# Binding a Serratia DUF1120 protein with a helical minibinder

How can a small helical protein grip a surface of strands and loops where oily side chains are mixed with hydroxyls, charges and exposed backbone? Covering the oily groups is favorable, but any polar group cut off from water needs a new partner. This is the problem posed by the site on our target, the DUF1120 domain-containing protein from Serratia liquefaciens.

Target sequence: MKKKHLAGAMSLLLLAATAQATPSSTELKVGGALSPKGACTVKIGGGGIIDLGKIKVNTVHDNEEVKLPISAIVLHAACEKNTQITYTVTDNKQGTESQAGYANFGFGNVNGSGKLGYYKITAYQGYVDDISTSLFHSMNNNGLVTTSMPMLSVDKENYHGWVSVKDSTRAAIGKDYKLSLAIDPTLGSKKDMKGPLTEDVALDGSATFNLFYSI

Starting 64-residue minibinder: MDRIFAYILKEFGDPEAFLEALAAWVKDQKEAKRALEVVKKYGSEDQQKAFVKFLRKQGYEVEA

Predicted complex (target, then binder):
């Protein structure tokens, strides 16, 4: 849960805004459809928050993007029973990404309808029951793997998962799942922002991983 | 993807396991040579040696 969003609408006192420094962050949340036969305990590193630091106004260029540092966190799921785990990702800032694409996630608006930038998510270093395995994505959630890879770009359209170490044509079924998620942020140009920045700005990214469990 | 490869090879975790998986994933000699060029650019000397070993284990002809 991101406490930075909870400023009350009834706050008529503008005095509270004078001392606030808003950190730039990207928040990853995990949700899931519960398995009828067992829960998985899911943990995500850093509480699911990646601190991007404060974006200074003089960082923004007129017509070119700025690559920001990459950060990563680990997702870990531990299940009571052998379980298939797949996930989809919802961009909670959908439509604010400064470059279009199913794998581009938004950072919010500025200057009315201007766009601050976008980030990509790379999934890599998948493990099932402590054994390294490949990853996959598919338009379907049927446990079949057509193409596997050691890392993948996470997108907003596909189901994503771990490949079975025993059968590369099948999604994994196991008790302990690990995944590294690298966040690759890009700051937009003043053109993307539809104007200058007149003050330092917070990038406000947020995405929800929707986990699906099957036995 | 060069930024992501450089990041993965530098970070904690198990970069050697990633490199072994990458060597098994490439499909032909051309891809193996391209993958090695990326690892030579961003990887440590030990990682480069490990990746050459993994590629040769897969049957590819590559030079350190």
């Amino acid at each position: 849960m991101k406490k930075k969003h909870l400023a009350g609408a009834m706050s008529l006192l503008l005095l509270a805004a004078t001392a606030q420094a808003t950190p730039s962050s990207t928040e990853l949340k995990v949700g899931g459809a519960l398995s009828p036969k067992g829960a998985c305990t899911v943990k995500i590193g850093g509480g699911g928050i990646i601190d991007l630091g404060k974006i200074k106004v003089n960082t923004v260029h007129d017509n070119e993007e700025v690559k920001l540092p990459i950060s990563a966190i680990v997702l870990h799921a531990a299940c009571e029973k052998n379980t298939q785990i797949t996930y989809t990702v919802t961009d909670n800032k959908q439509g604010t990404e400064s470059q279009a694409g199913y794998a581009n996630f938004g950072f919010g608006n500025v200057n009315g309808s201007g766009k601050l930038g976008y980030y990509k998510i790379t999934a890599y270093q998948g493990y099932v029951d402590d054994i390294s395995t490949s990853l996959f994505h598919s338009m379907n959630n049927n446990g079949l793997v057509t193409t596997s890879m050691p890392m993948l770009s996470v997108d907003k359209e596909n189901y994503h998962g771990w490949v079975s170490v025993k059968d590369s044509t099948r999604a994994a079924i196991g008790k302990d799942y690990k995944l590294s998620l690298a966040i690759d942020p890009t700051l937009g140009s003043k053109k993307d922002m539809k104007g200058p920045l007149t003050e330092d700005v917070a990038l406000d990214g947020s995405a929800t991983f929707n986990l699906f469990y099957s036995i | 993807m060069d930024r992501i490869f450089a990041y993965i090879l530098k970070e904690f975790g198990d970069p050697e396991a990633f490199l072994e998986a990458l060597a098994a994933w490439v499909k032909d000699q051309k891809e193996a040579k391209r993958a090695l060029e990326v690892v030579k650019k961003y990887g440590s000397e030990d990682q480069q040696k490990a990746f050459v070993k993994f590629l040769r284990k897969q049957g590819y002809e590559v030079e350190a």

Nothing here has been tested at the bench, so all structures and effects on binding are a model's predictions.

At the start, the binder's first helix lies against target Ile70, Ala72, Thr122, Tyr124 and Met151, with a salt bridge to target Asp184. Its second helix meets the target loop from Ser148 to Met151. Each variant is made from the best design so far and compared with it. Residues belong to the binder unless marked as the target's.

1. Q: Tyr7 rests on target Ile70, Ser71 and Ala72, hydrogen bonding to that alanine's backbone. Trp25 covers target Met149 and Pro150 and bonds to the backbone of target Ser148, while Phe54 makes no lasting contact. Is Tyr7Phe + Trp25Ala + Phe54Ile predicted to sacrifice binding strength?

A: No, predicted strength is roughly preserved, and the starting design stays. Phe7 keeps the packing and adds target Ala182, Ala25 only grazes the loop, and Ala21 meets target Pro150. Both lost hydrogen bonds seem dispensable in this combination.

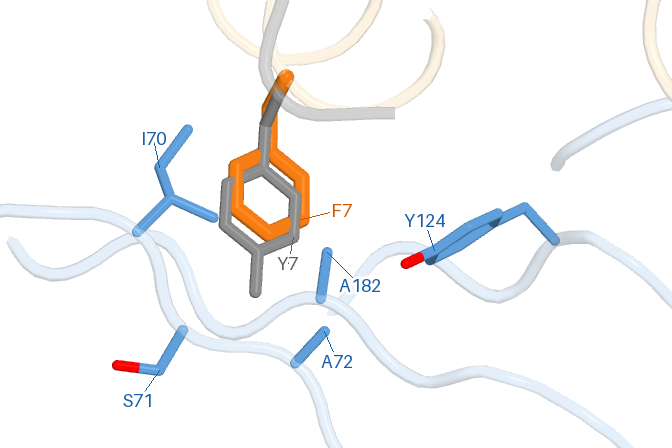
Tyr7Phe beside target Ile70, Ser71, Ala72 and Ala182, with the old side chain gray, the new one orange and target residues blue. The close-ups each come from a single predicted structure, whose polar contacts are dashed; the text counts only contacts that most of the models share.

2. Q: Tyr7 lies along target Ile70 to Ala72, and Leu22 brushes target Pro150. Will the modelled target be bound less tightly after Tyr7Leu + Leu22Phe?

A: Yes, less tightly, and the model cannot place the binder reliably. Leucine may be a poor substitute for a flat ring, although the bulkier Phe22 could also be responsible.

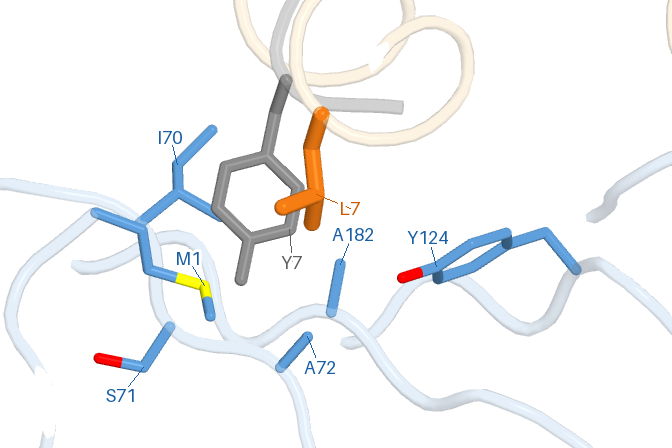
Tyr7Leu with target Ile70, Ser71, Ala72 and Tyr124.

3. Q: Arg3 forms the salt bridge to target Asp184, bonds to the backbone of target Leu68 and leans on target Lys67 and Ile70. Ile8 touches target Tyr124, and Asp14 skims target Gln125 and Tyr127. Is Arg3Ser + Ile8Met + Asp14Lys expected to keep, gain or lose binding?

A: It is expected to lose binding. No dependable arrangement emerges, but a short, uncharged serine is unlikely to replace what arginine supplies.

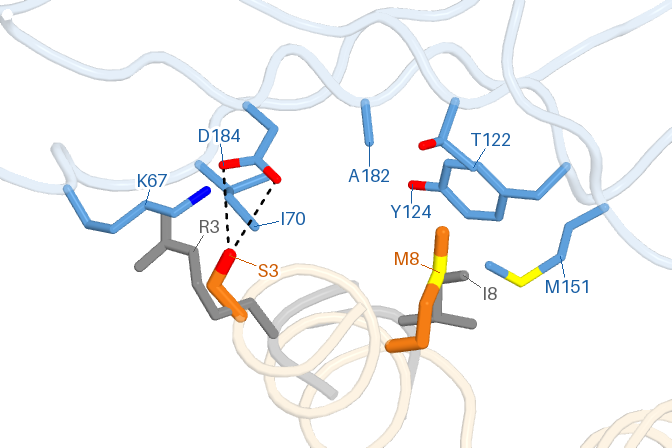
Arg3Ser + Ile8Met among target Lys67, Ile70, Tyr124 and Asp184.

4. Q: Ile4 nestles among target Ile70, Thr122 and Met151, Ile8 meets target Tyr124, and Ala17 grazes target Tyr127 and Ser132. Which predicted bin fits Ile4Arg + Ile8Leu + Ala17Ile: stronger binder, weaker binder or no change?

A: Weaker binder, by prediction, with its placement uncertain. Putting a charge into the largely nonpolar surroundings of position 4 is a plausible cause.

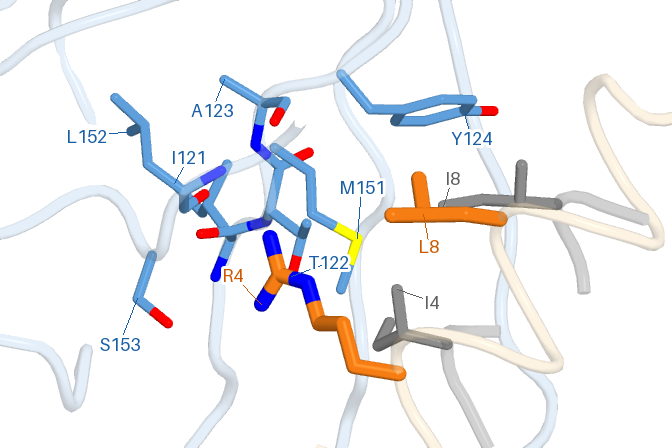
Ile4Arg + Ile8Leu overlaid on the earlier design's pose, near target Thr122, Tyr124 and Met151.

5. Q: Tyr7 covers target Ile70 to Ala72, Phe18 sits against target Pro150 and Met151, and Ala21 just reaches that proline. Would Tyr7Asp + Phe18Tyr + Ala21Gly be predicted to bind any differently from the best design so far?

A: Yes, weaker binding is predicted, and the contacts are unresolved. Aspartate may give up useful ring packing, and glycine could loosen the second helix.

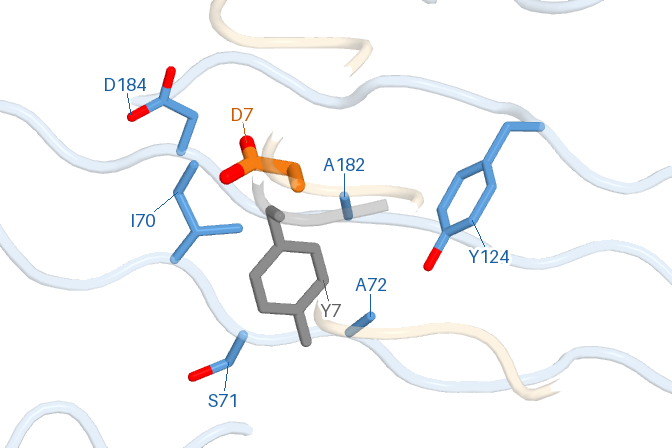
Tyr7Asp superimposed on the earlier design's pose, with target Ile70, Ala72 and Asp184.

6. Q: Arg3 pairs with target Asp184, while Gly13, in a loop, hardly meets target Gln125. Does Arg3Ala + Gly13Ala sacrifice computed binding strength?

A: Yes, computed strength is sacrificed, and the binder finds no well-defined position. Loss of the salt bridge may matter, as may the reduced backbone freedom at position 13.

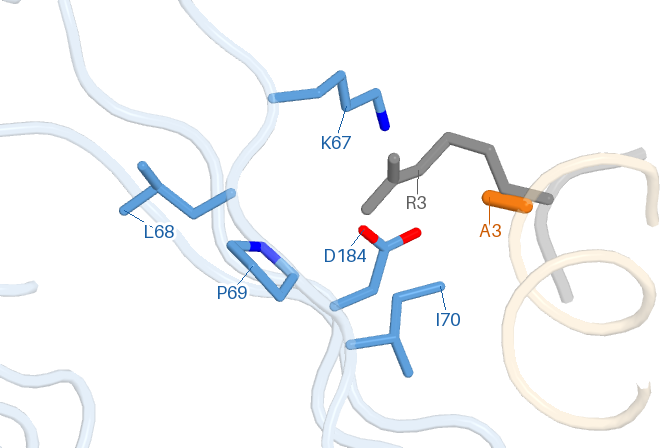
Arg3Ala opposite target Lys67, Leu68, Ile70 and Asp184.

7. Q: Tyr7 contacts target Ile70 to Ala72, whereas Gly13 and Asp14 only skirt the area around target Gln125. Will the target be bound less tightly in the model after Tyr7Leu + Gly13Ser + Asp14Ser?

A: Yes, the modelled hold is looser, with no trustworthy geometry. Leu7 now fares poorly with different companions, which adds to the suspicion that the ring matters.

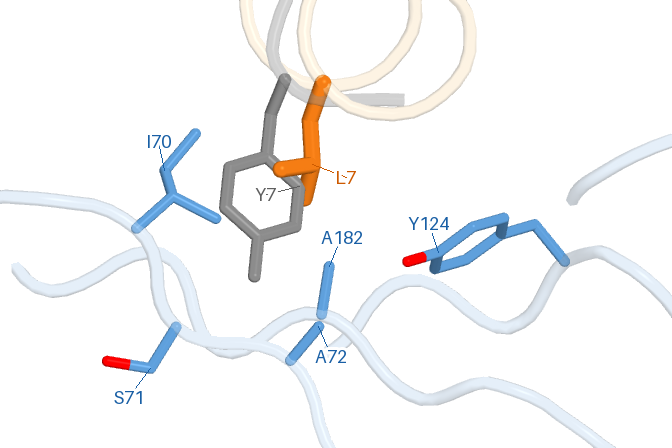
Tyr7Leu near target Ile70, Ala72, Tyr124 and Ala182.

8. Q: Ile4 touches target Ile70, Thr122 and Met151, Phe18 covers target Pro150 and Met151, and Ala21 brushes the same proline. Should we expect Ile4Leu + Phe18Ile + Ala21Val to keep, gain or lose binding?

A: Expect it to lose binding. There are no reliable contacts to explain why, but all the replacements are hydrophobic, suggesting that shape matters as well as oiliness.

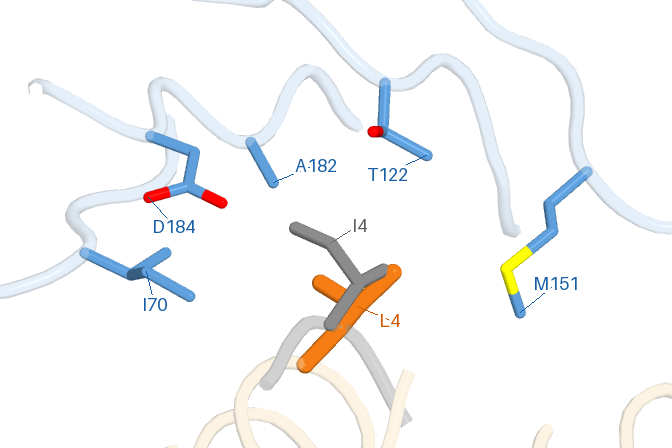
Ile4Leu amid target Ile70, Thr122 and Met151.

9. Q: Arg3 reaches target Asp184, Ile4 lies by target Ile70 and Thr122, and Trp25 spans target Ser148 to Pro150. Does the prediction sort Arg3Ile + Ile4Tyr + Trp25Gln as stronger, weaker or unchanged?

A: It is a weaker predicted binder, without a settled orientation. Isoleucine cannot form the salt bridge, and tyrosine may crowd position 4.

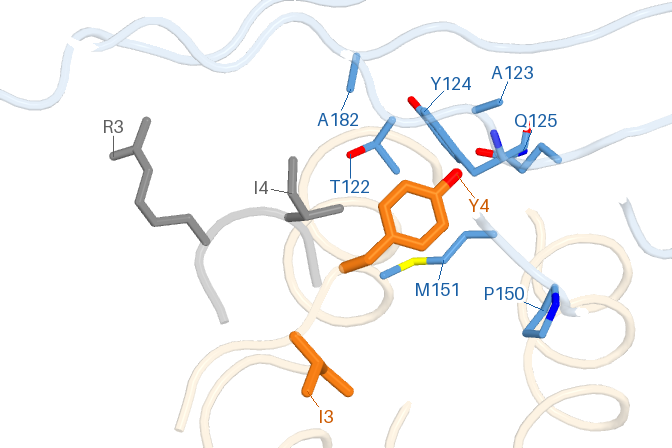
Arg3Ile + Ile4Tyr placed on the earlier design's pose, beside target Thr122, Tyr124 and Met151.

10. Q: Arg3 bonds to target Asp184 and the backbone of target Leu68, and Leu22 lightly touches target Pro150. Would Arg3Glu + Leu22Glu leave predicted binding any different?

A: Yes, it is predicted to be weaker, and the complex is poorly defined. Glu3 probably repels target Asp184, while a charge at position 22 could disturb the binder's own packing.

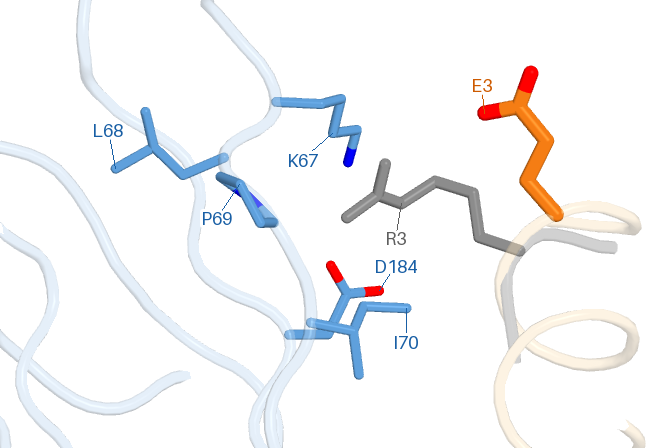
Arg3Glu overlaid on the earlier design's pose, facing target Lys67, Leu68 and Asp184.

11. Q: Phe5 leans on target Met151, and Tyr7 on target Ile70 to Ala72. Is Phe5His + Tyr7Leu expected to sacrifice binding strength?

A: Yes, expected strength falls, with no convincing placement. This fits the other Leu7 results, though the more polar histidine may also suit methionine less well.

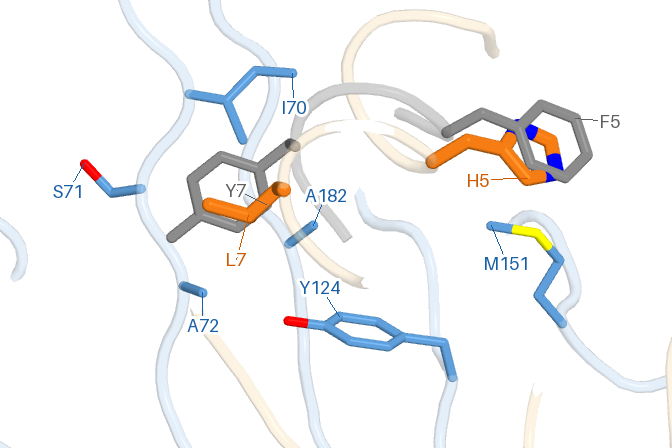
Phe5His + Tyr7Leu with target Ile70, Ala72 and Met151.

12. Q: Trp25 lies over target Met149 and Pro150 and bonds to the backbone of target Ser148. Neither Lys27 nor Arg34 touches the target consistently. Will the modelled target be bound less tightly after Trp25Ala + Lys27His + Arg34Asn?

A: No, far more tightly in the model, and this becomes the best design so far. The binder shifts, and Ala25 rests on target Thr133 and Pro150 while its backbone hydrogen bonds to target Ser132 and Ser134. His27 bonds to the backbone of target Ser132 and touches target Val165, and Asn34 bonds to the backbone of target Ser148. Asp28 and Glu31 gain bonds to target Ser168 and Ser148 respectively, Phe12 meets target Gln125, and Phe18 leaves target Pro150 and Met151. Removing the large ring probably lets the backbone approach. Yet Trp25Ala brings no gain in variant 1, so the credit belongs to the combination.

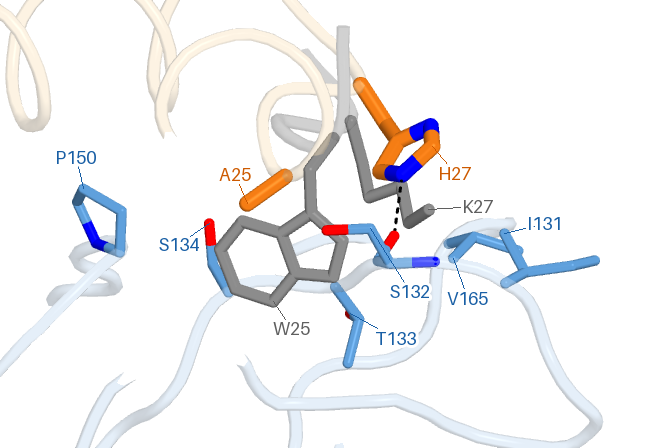
Trp25Ala + Lys27His near target Ser132, Thr133, Ser134, Pro150 and Val165, with the earlier binder laid onto the variant's pose.

13. Q: Glu11 now hydrogen bonds to target Tyr124, and His27 engages target Ser132 and Val165. Is Glu11Ser + His27Tyr expected to keep, gain or lose binding?

A: A large loss is expected. Ser11 scarcely reaches target Tyr124 and Gln125, and Tyr27 has no stable contact. The binder moves, returning Phe18 to target Pro150 and Met151 and parting Ala25 from target Ser132 and Thr133. Tyrosine may be unable to reproduce histidine's bonding geometry, and serine may be too short.

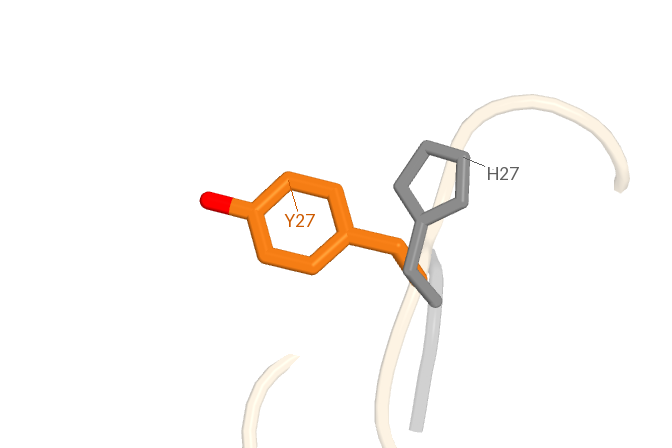
His27Tyr, with the earlier binder laid onto the variant's pose and no target residue near enough to draw.

14. Q: Tyr7 bonds to the backbone of target Ala72 and His27 to that of target Ser132, each also packing nearby. Where does Tyr7Val + His27Leu fall by prediction: stronger, weaker or unchanged?

A: Far weaker by prediction, with no credible docked arrangement. Neither new side chain offers a ring or a hydrogen bond, so separate parts of the interface may suffer together.

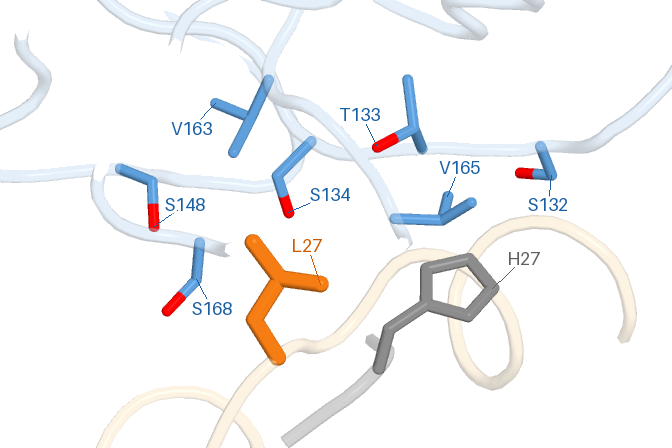
His27Leu beside target Ser132, Thr133, Ser134 and Val165.

15. Q: Arg3 keeps its salt bridge despite the nearby positive charge of target Lys67. Ile4 touches target Ile70, Thr122 and Asp184, and Ala35 meets target Pro150. Would Arg3Trp + Ile4Trp + Ala35Trp bind any differently in the model?

A: Yes, modelled binding is much weaker, and the binder's position is unclear. Such large rings probably overfill closely fitted spaces, besides removing the salt bridge.

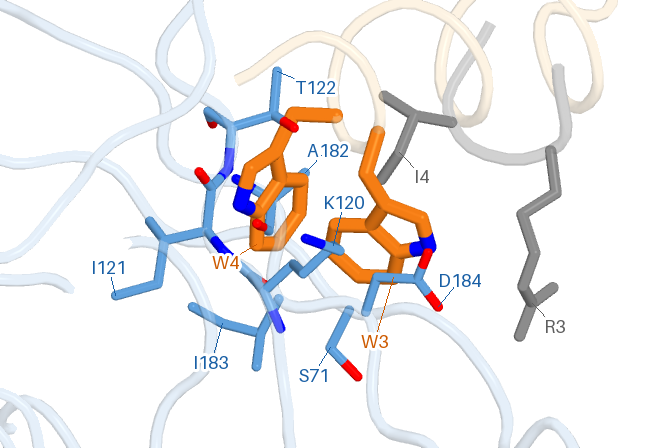
Arg3Trp + Ile4Trp set on the earlier design's pose, near target Thr122, Ala182 and Asp184.

16. Q: Leu22 rests on target Pro150, while Glu31 bonds to target Ser148 and touches target Ser168. Does Leu22Met + Glu31Arg sacrifice predicted binding strength?

A: Yes, predicted strength drops sharply. Met22 still meets the proline, and Arg31 bonds to the backbone of target Ser164. However, Ala25 loses backbone bonds to target Ser132 and Ser134, and Glu11 loses its bond to target Tyr124. The longer, oppositely charged arginine may upset the close fit, though its effect is not isolated.

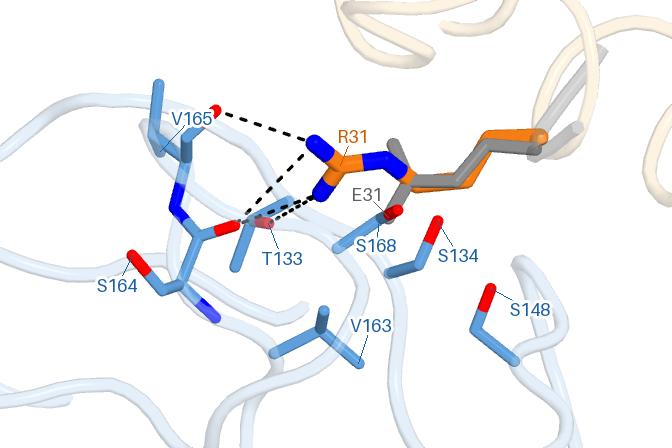
Glu31Arg among target Ser134, Ser148, Ser164 and Ser168.

17. Q: Ile8 sits against target Tyr124, and Leu9 has no regular contact with the target. Will the target be bound less tightly, as computed, after Ile8Leu + Leu9Ala?

A: No, computed binding is tighter, and both substitutions are carried forward. Leu8 still meets target Tyr124 and Ala9 stays off the interface. Ile4 leaves target Asp184, and Glu11 and Glu31 lose their bonds to target Tyr124 and Ser148, so the contacts do not explain the gain. Leu8 also occurs in the unsuccessful variant 4 and cannot be credited alone.

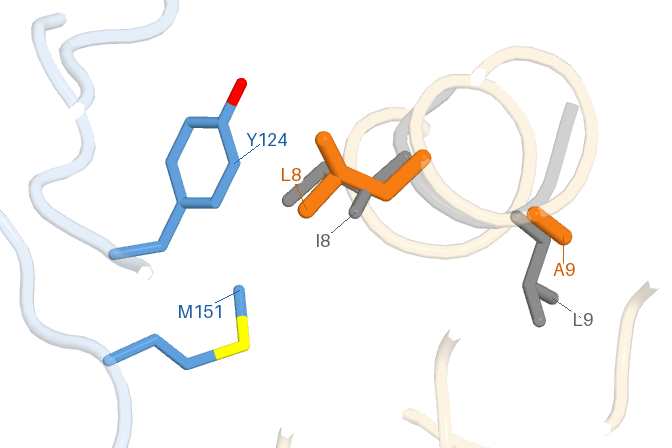
Ile8Leu + Leu9Ala with target Tyr124 and Met151.

18. Q: Leu22 now spans target Pro150 and Met151, and Ala24 grazes target Ser132. Is Leu22Val + Ala24Ile expected to keep, gain or lose binding?

A: It is expected to lose binding. Val22 retains only the proline, and Ile24 still just brushes the serine. Some packing appears elsewhere, including Phe18 on target Met151, but Ala25 loses its hold on target Ser132 and Pro150, and Glu31 its bond to target Ser134. Side chains that branch next to the backbone may alter how this helix sits.

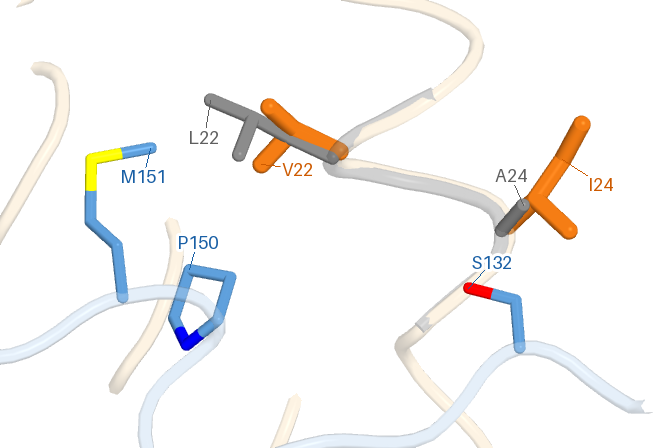
Leu22Val + Ala24Ile near target Ser132, Pro150 and Met151.

The best design overall is variant 17, which carries Ile8Leu + Leu9Ala + Trp25Ala + Lys27His + Arg34Asn. It is predicted to bind far better than the start, with a confidently modelled interface.

Final sequence: MDRIFAYLAKEFGDPEAFLEALAAAVHDQKEAKNALEVVKKYGSEDQQKAFVKFLRKQGYEVEA

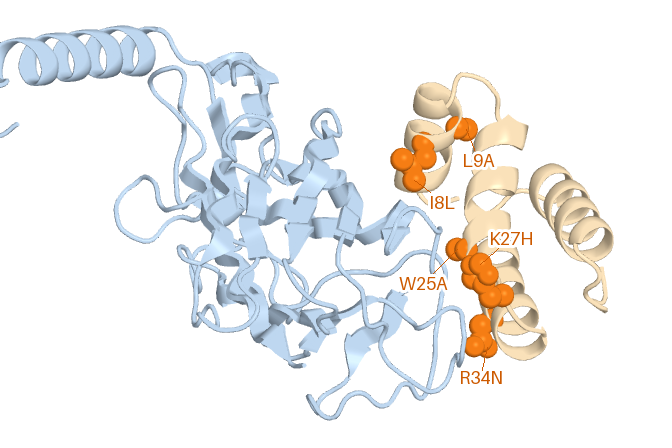
The whole final complex, with the target pale blue, the binder pale orange and side chains that differ from the start as orange spheres.

What does this target want from a binder? Because substitutions always come in groups, preferences at single positions are inferences. On the first helix, the predictions favor Arg3 for target Asp184 and the backbone of target Leu68, Ile4 among target Ile70, Thr122 and Met151, and an aromatic ring at position 7 over target Ile70 and Ala72. That ring's hydroxyl appears optional. Hydrophobic Phe5, Leu8 and Phe12 cover target Met151, Tyr124 and Gln125 respectively.

At the target's loops, the predictions favor a small residue at position 25, with its backbone bonding to target Ser132 and Ser134, together with His27 and Asn34 as partners for exposed target backbone. Asp28, Lys30 and Glu31 add hydrogen bonds to target Ser168, Thr146 and Ser134, while nonpolar Leu22, Ala35 and Val38 surround target Pro150 and Met151.

The predictions disfavor combinations that remove Arg3, replace Ile4, take the ring from position 7, exchange His27 for tyrosine or leucine, put arginine at position 31, or shorten Leu22 to valine.